Student: The target is an IDEAL domain-containing protein from Bacillales: MYDYVSVYSDQHYSKKIRTEVIEAFFVETLHFERTSRLKFSKMICGELVTAKGISANQNGNYAFDTLDDVKEINLIEIDIPQASTGQMEDEIEEIVYAIAKEFSWIVDLRE

The starting nanobody, numbered sequentially, is: QVQLQESGGGLVQAGGSLRLSCAASGNISSIFRMGWYRQAPGKEREFVAAILRRRIASYADSVKGRFTISRDNAKNTVYLQMNSLKPEDTAVYYCASNGKDYWGQGTQVTVSS

Here is the predicted structure of the unmutated complex.
């Protein structure tokens, strides 16, 4: 089973943050590697954790198109490795918390 | 592989409180998030609350400010503190892990007027 955590700007997806700001935060503060525009990875407890920045519409929907032209985002998705451990999950929670705190964004845990 | 056992349900008057518990056992090393769903008779099961590991939680709008989810990882148990209960909170409450991969058998909560 594949799982992920979403962090988004607000109930209506109305506030956006510039791509450059998000990318700098992931690389400089969260210590992710930027693998392409708005896509990031980090080795945590021996597993590759990936994340992406997304420009979603007011309902939280988005197209799976190239991110080359995306200048602002309102949604971040963090993919959870299937072989996760308690320590890895604690580190992922700290990453999620840091994103939500930095941008005053909301974590969505409903599935 | 994972077993979830709810407890703490019962009958309570409107305005009252209950605390539900959900103990996880089995292959619990793979449990990332835990949560609560509920189902009233004749209705679809709906999301109530979920918690990641320690402090990040999400709530349905209908329960925000009244319900609090928490988790004790040493006991592999998640709790739902339900305050200011209303008759519309009457339902079977189900514990779930990793979204909807594993489900408990449910515990009945009945709120009388």
């Amino acid at each position: 089973m594949y799982d992920y955590v979403s962090v988004y700007s607000d109930q209506h997806y109305s506030k956006k943050i510039r791509t450059e700001v998000i990318e700098a935060f992931f690389v400089e503060t969260l210590h992710f590697e930027r693998t392409s525009r708005l896509k990031f990875s980090k080795m945590i407890c021996g597993e590759l954790v990936t994340a992406k920045g997304i420009s979603a519409n007011q309902n939280g929907n988005y197209a799976f198109d190239t991110l080359d032209d995306v200048k602002e985002i309102n949604l971040i998705e963090i993919d959870i490795p299937q072989a996760s451990t308690g320590q890895m999950e604690d580190e992922i929670e700290e990453i999620v918390y840091a994103i939500a705190k930095e941008f005053s964004w909301i974590v969505d845990l409903r599935e | 592989q994972v077993q979830l056992q709810e407890s703490g349900g019962g009958l309570v008057q409107a305005g009252g409180s209950l605390r539900l518990s959900c103990a996880a056992s089995g292959n619990i090393s793979s449990i990332f998030r835990m949560g609560w769903y509920r189902q009233a008779p004749g209705k679809e099961r709906e999301f109530v609350a979920a918690i990641l590991r320690r402090r990040i939680a999400s709530y349905a709008d209908s329960v925000k400010g009244r319900f609090t989810i928490s988790r004790d990882n040493a006991k592999n148990t998640v709790y739902l503190q339900m305050n200011s209960l209303k008759p519309e909170d009457t339902a079977v409450y189900y514990c779930a892990s990793n979204g909807k991969d594993y489900w408990g058998q449910g515990t009945q909560v009945t709120v009388s007027s």

Tutor: All structures and binding effects here are model predictions, not experimental findings.

Student: The first trial swaps the binder's Phe32 to Tyr, in CDR1. The phenylalanine rests against target Val5, Ile80 and Glu89. What happens?

Tutor: Computed binding goes down, and no reliable pose emerges. The added hydroxyl probably suits this largely hydrophobic spot poorly.

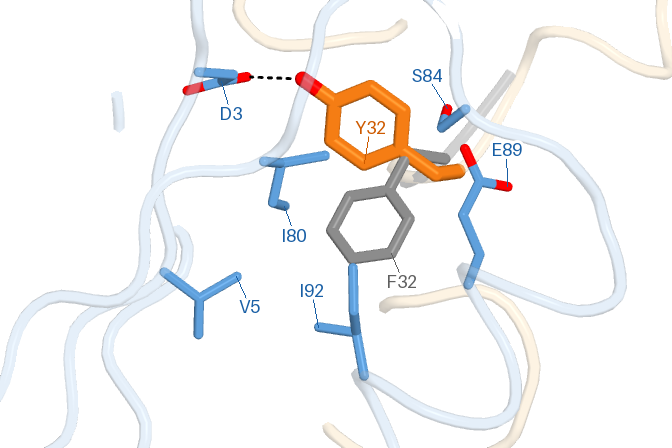
Phe32 to Tyr near target Val5, Ile80 and Glu89, with the old side chain gray, the new one orange and target residues blue. Throughout, dashed lines are the polar contacts of just the one model drawn; a bond that most other predictions lack is treated as absent in the text.

Student: What about Ile31 to Leu, Arg53 to Gln and Arg55 to Asp? Ile31 grazes target Glu89, Arg53 pairs with target Glu89 and Asp90, and Arg55 with target Glu94.

Tutor: Computed binding is about unchanged. Both CDR2 positions lose their salt bridges but keep backbone hydrogen bonds to target Glu93, so their positive charges may be dispensable.

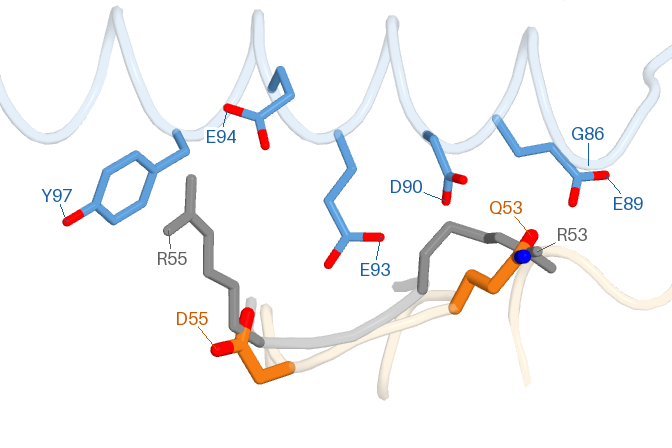
Arg53 to Gln and Arg55 to Asp near target Glu89, Asp90, Glu93 and Glu94.

Student: Next come Ile31 to Arg, Leu52 to His and Tyr59 to Gln. Leu52 lies against target Glu93 and Leu109, while the others make little contact.

Tutor: The calculation strongly disfavors them and finds no dependable pose. Losing leucine's hydrophobic contact is a plausible cause, though it isn't isolated.

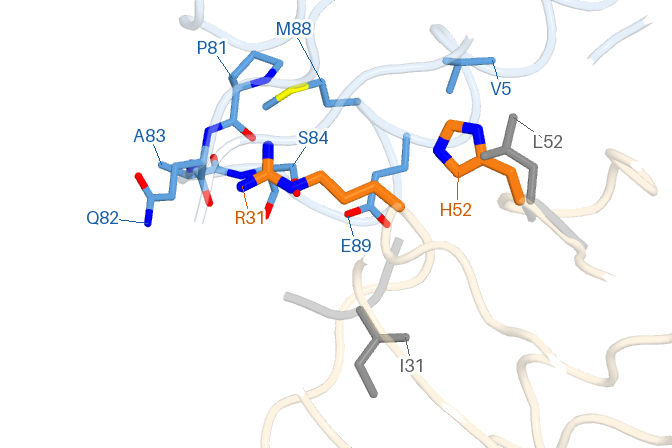
Leu52 to His and Ile31 to Arg, overlaid on the earlier pose, near target Val5, Ser84 and Glu89.

Student: And Ile56 to Tyr with Ser58 to Tyr? Ile56 nestles among target Glu93, Val96, Tyr97 and Val107. Ser58 hydrogen-bonds to the target backbone at Val107 and Leu109.

Tutor: This variant is predicted to bind far more weakly, with its placement uncertain. Two large rings so close together may crowd the interface.

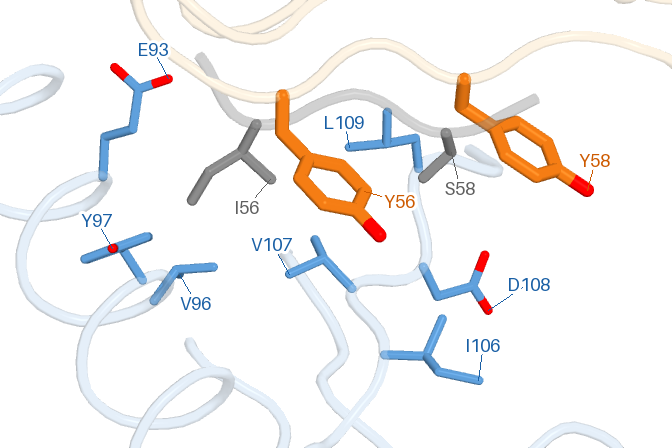
Ile56 to Tyr and Ser58 to Tyr near target Tyr97, Val107 and Leu109.

Student: What if Ser58, with those same hydrogen bonds, goes to Thr alone?

Tutor: Computed binding holds level. Threonine still bonds to target Val107 and touches Leu109, so an extra methyl seems tolerated. The starting design remains the running best.

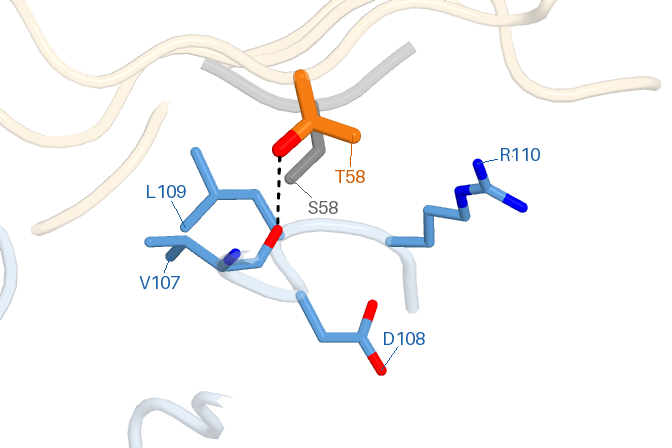
Ser58 to Thr near target Val107 and Leu109.

Student: Now Arg33 to Lys and Leu52 to Glu. Arg33 forms a salt bridge with target Asp3 and bonds to the backbone of target Tyr4 and Leu109, which Leu52 also touches.

Tutor: Computed binding drops sharply, leaving no trustworthy pose. Lysine may not reproduce arginine's hydrogen bonds, and glutamate could repel target Glu93.

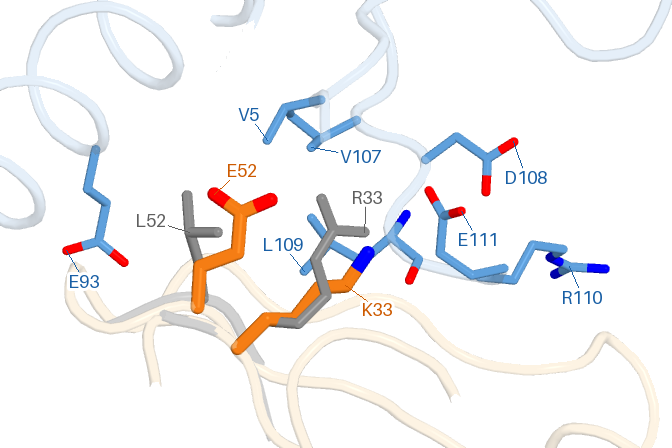
Arg33 to Lys and Leu52 to Glu, overlaid on the earlier pose, near target Glu93 and Leu109.

Student: How does Ile56 to Trp fare, where isoleucine meets target Val96, Tyr97 and Val107?

Tutor: It is heavily disfavored by the calculation, and the pose is unresolved. The double ring is probably too bulky there.

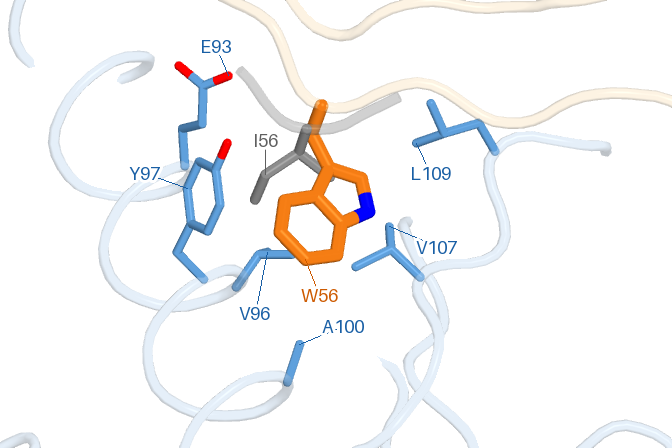
Ile56 to Trp near target Val96, Tyr97 and Val107.

Student: Then Phe32 to Ile with Leu52 to Tyr? These change the side chains against target Val5 and Ile80, and against target Leu109.

Tutor: The pair is predicted to bind much more weakly, without a convincing pose. Shape may matter as much as hydrophobicity at either site.

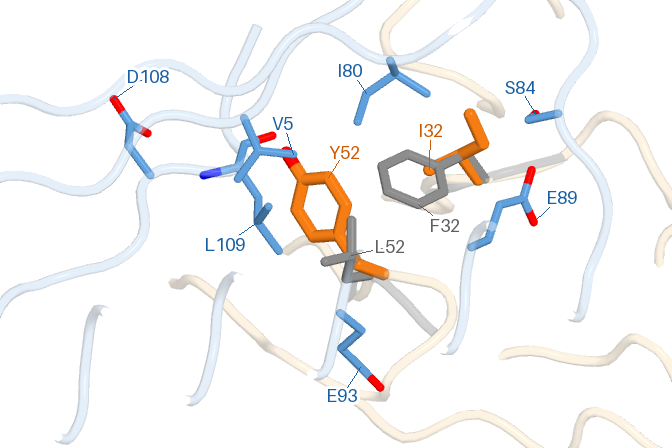
Leu52 to Tyr and Phe32 to Ile, overlaid on the earlier pose, near target Val5, Ile80 and Leu109.

Student: What of Ser29 to Lys, Arg55 to Lys and Ser58 to Glu? Ser29 brushes target Ser84, Arg55 pairs with target Glu94, and Ser58 bonds to the target backbone.

Tutor: Computed binding falls steeply. With no credible pose, contacts can't tell us which swap is responsible.

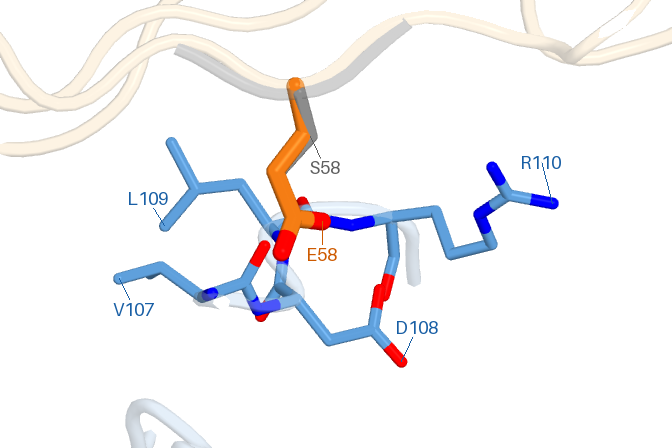
Ser58 to Glu, overlaid on the earlier pose, near target Val107, Leu109 and Arg110.

Student: And Ser30 to Gly? The serine only skims target Ser84 and Glu89.

Tutor: Computed binding goes up, making this the running best. Glycine's contacts are equally faint and don't explain the gain, though it might let CDR1 settle more comfortably.

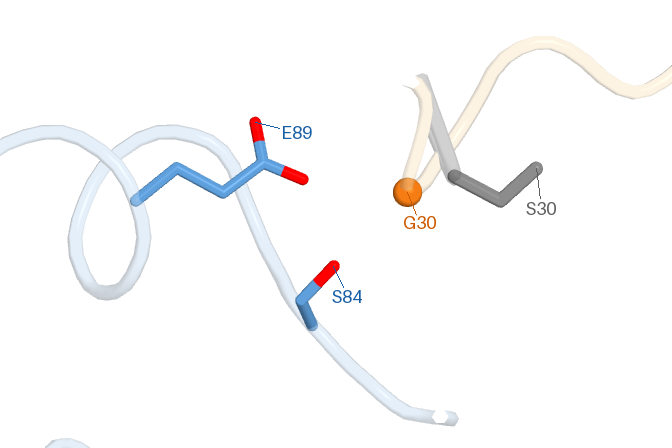
Ser30 to Gly near target Ser84 and Glu89.

Student: On that design, what about Arg55 to Phe and Ser58 to Asp? Arg55 contacts target Glu94 and Tyr97, and Ser58 target Val107 and Leu109.

Tutor: The calculation favors the pair, and both join the running best. Phe55 lies against target Glu93, Glu94 and Tyr97, while Asp58 trades a hydrogen bond for a salt bridge with target Arg110. Broader packing, charge pairing or both could account for it.

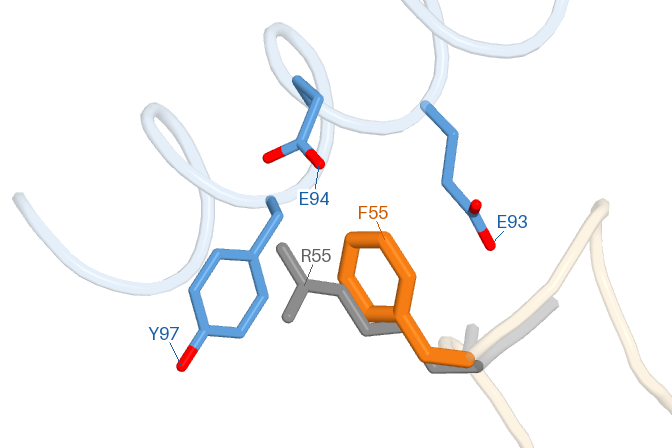
Arg55 to Phe near target Glu93, Glu94 and Tyr97.

Student: Next are Gly30 to Tyr, Arg54 to Tyr and Ile56 to Phe. Gly30 hardly reaches the target, Arg54 pairs with target Asp90, Glu93 and Glu94, and Ile56 still meets target Val96 and Tyr97.

Tutor: Computed binding goes far down. Tyr30 touches target Ser84, Tyr54 hydrogen-bonds to target Asp90, and Phe56 extends to target Ala100 and Leu109. These contacts don't explain the loss, but giving up the helpful glycine may contribute.

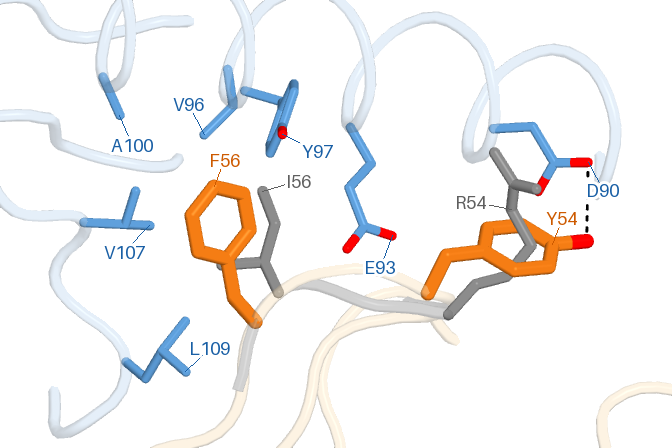
Ile56 to Phe and Arg54 to Tyr near target Asp90, Glu93, Tyr97 and Ala100.

Student: What about Arg54 to Leu, Ile56 to Tyr and Asp101 to Arg? Arg54 and Ile56 start with those same contacts, and Asp101, in CDR3, has no lasting one.

Tutor: This is predicted to bind more tightly and becomes the running best. Leu54 rests along target Asp90, Glu93 and Glu94, Tyr56 gives up target Val96 but reaches Leu109, and Arg101 touches target Met1. The CDR1 backbone also gains hydrogen bonds to target Glu89. No swap can take sole credit, but Tyr56 evidently can fit, so its earlier setback may reflect Tyr58 or the different neighbors.

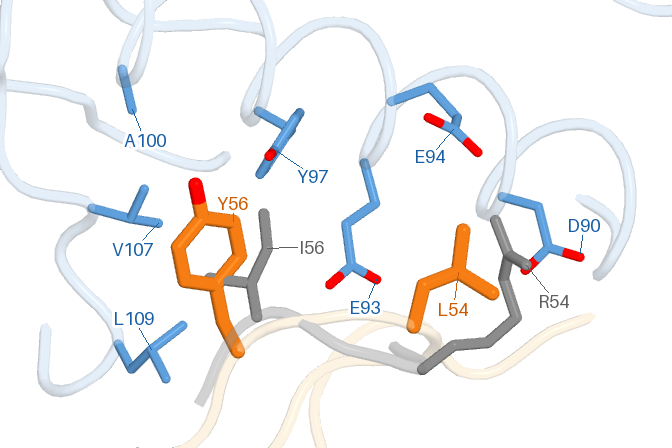
Ile56 to Tyr and Arg54 to Leu near target Asp90, Glu93, Tyr97 and Leu109.

Student: And Asn98 to Gly with Gly99 to Phe? Asn98 grazes target Asp3, and Gly99's backbone hydrogen-bonds to it.

Tutor: Computed binding barely moves, so neither is kept. Phe99 leans on target Asp3 and Tyr4, but the backbone bond and some CDR1 contacts disappear, perhaps cancelling the benefit.

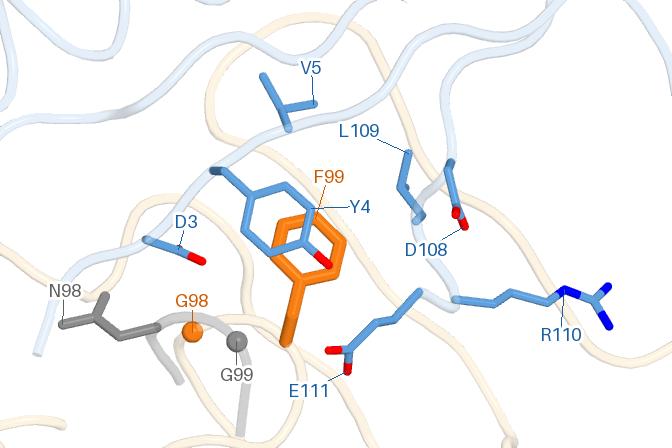
Gly99 to Phe and Asn98 to Gly near target Asp3 and Tyr4.

Student: What does Arg33 to Ile do? The arginine holds target Asp3, Tyr4 and Leu109.

Tutor: The calculation disfavors it. Isoleucine only brushes target Asp108 and Leu109. The binder's Asn98 and Arg101 take up target Asp3, but apparently can't replace arginine's long reach and hydrogen bonding.

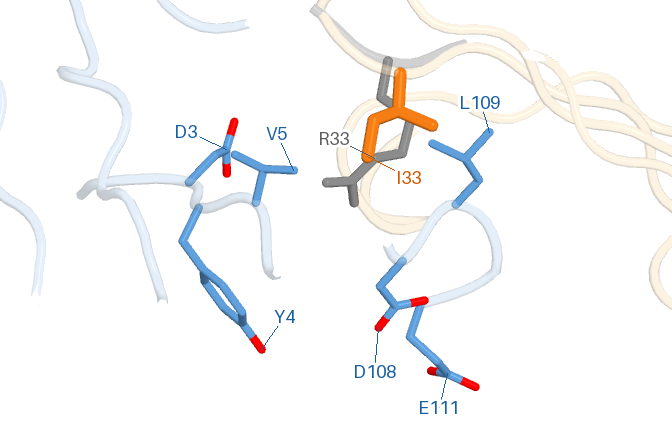
Arg33 to Ile near target Asp3, Tyr4 and Leu109.

Student: And Ile31 to Leu with Gly99 to Phe? Their backbones bond to target Glu89 and Asp3, respectively.

Tutor: Computed binding stays about the same, and the running best stands. Leu31 keeps its bond, Phe99 trades its bond for contact with target Tyr4, and Arg101 replaces Arg33 as target Asp3's partner. It looks like an even exchange.

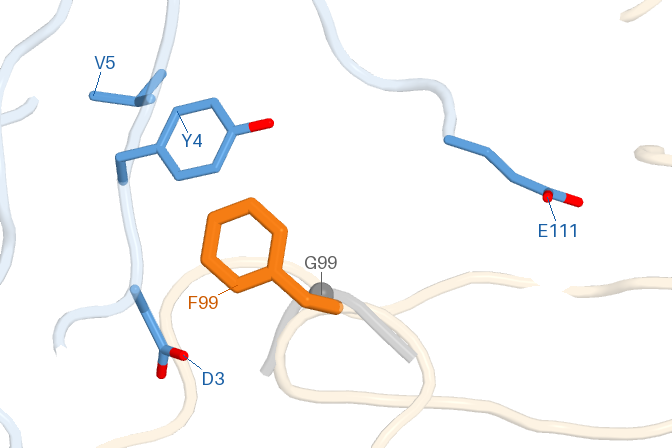
Gly99 to Phe near target Asp3 and Tyr4.

Student: Which design is best overall?

Tutor: The one carrying Ser30 to Gly, Arg54 to Leu, Arg55 to Phe, Ile56 to Tyr, Ser58 to Asp and Asp101 to Arg. It is predicted to bind far more tightly than the start, with a confidently modelled interface: QVQLQESGGGLVQAGGSLRLSCAASGNISGIFRMGWYRQAPGKEREFVAAILRLFYADYADSVKGRFTISRDNAKNTVYLQMNSLKPEDTAVYYCASNGKRYWGQGTQVTVSS

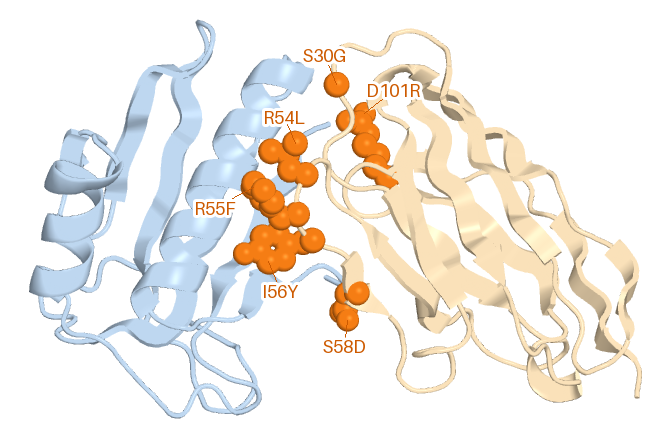
The final complex, with the target pale blue, the binder pale orange and changed side chains as orange spheres.

Student: So what does this target want from a binder?

Tutor: In CDR1, the predictions favor glycine at 30, phenylalanine at 32 against target Val5 and Ile80, and arginine at 33 reaching target Asp3 and Tyr4. In CDR2, they favor keeping Leu52 against target Leu109, and the backbone of 53 to 56 bonded to target Glu93.

Although that target helix is acidic, the binder needn't answer every charge. The best combination lays Leu54, Phe55 and Tyr56 along it, with a short Asp58 beside target Arg110.

The predictions argue against tyrosine at 32, isoleucine at 33 and tryptophan at 56. Replacing Leu52, or putting tyrosine or glutamate at 58, also looks risky, though those swaps only appear alongside others.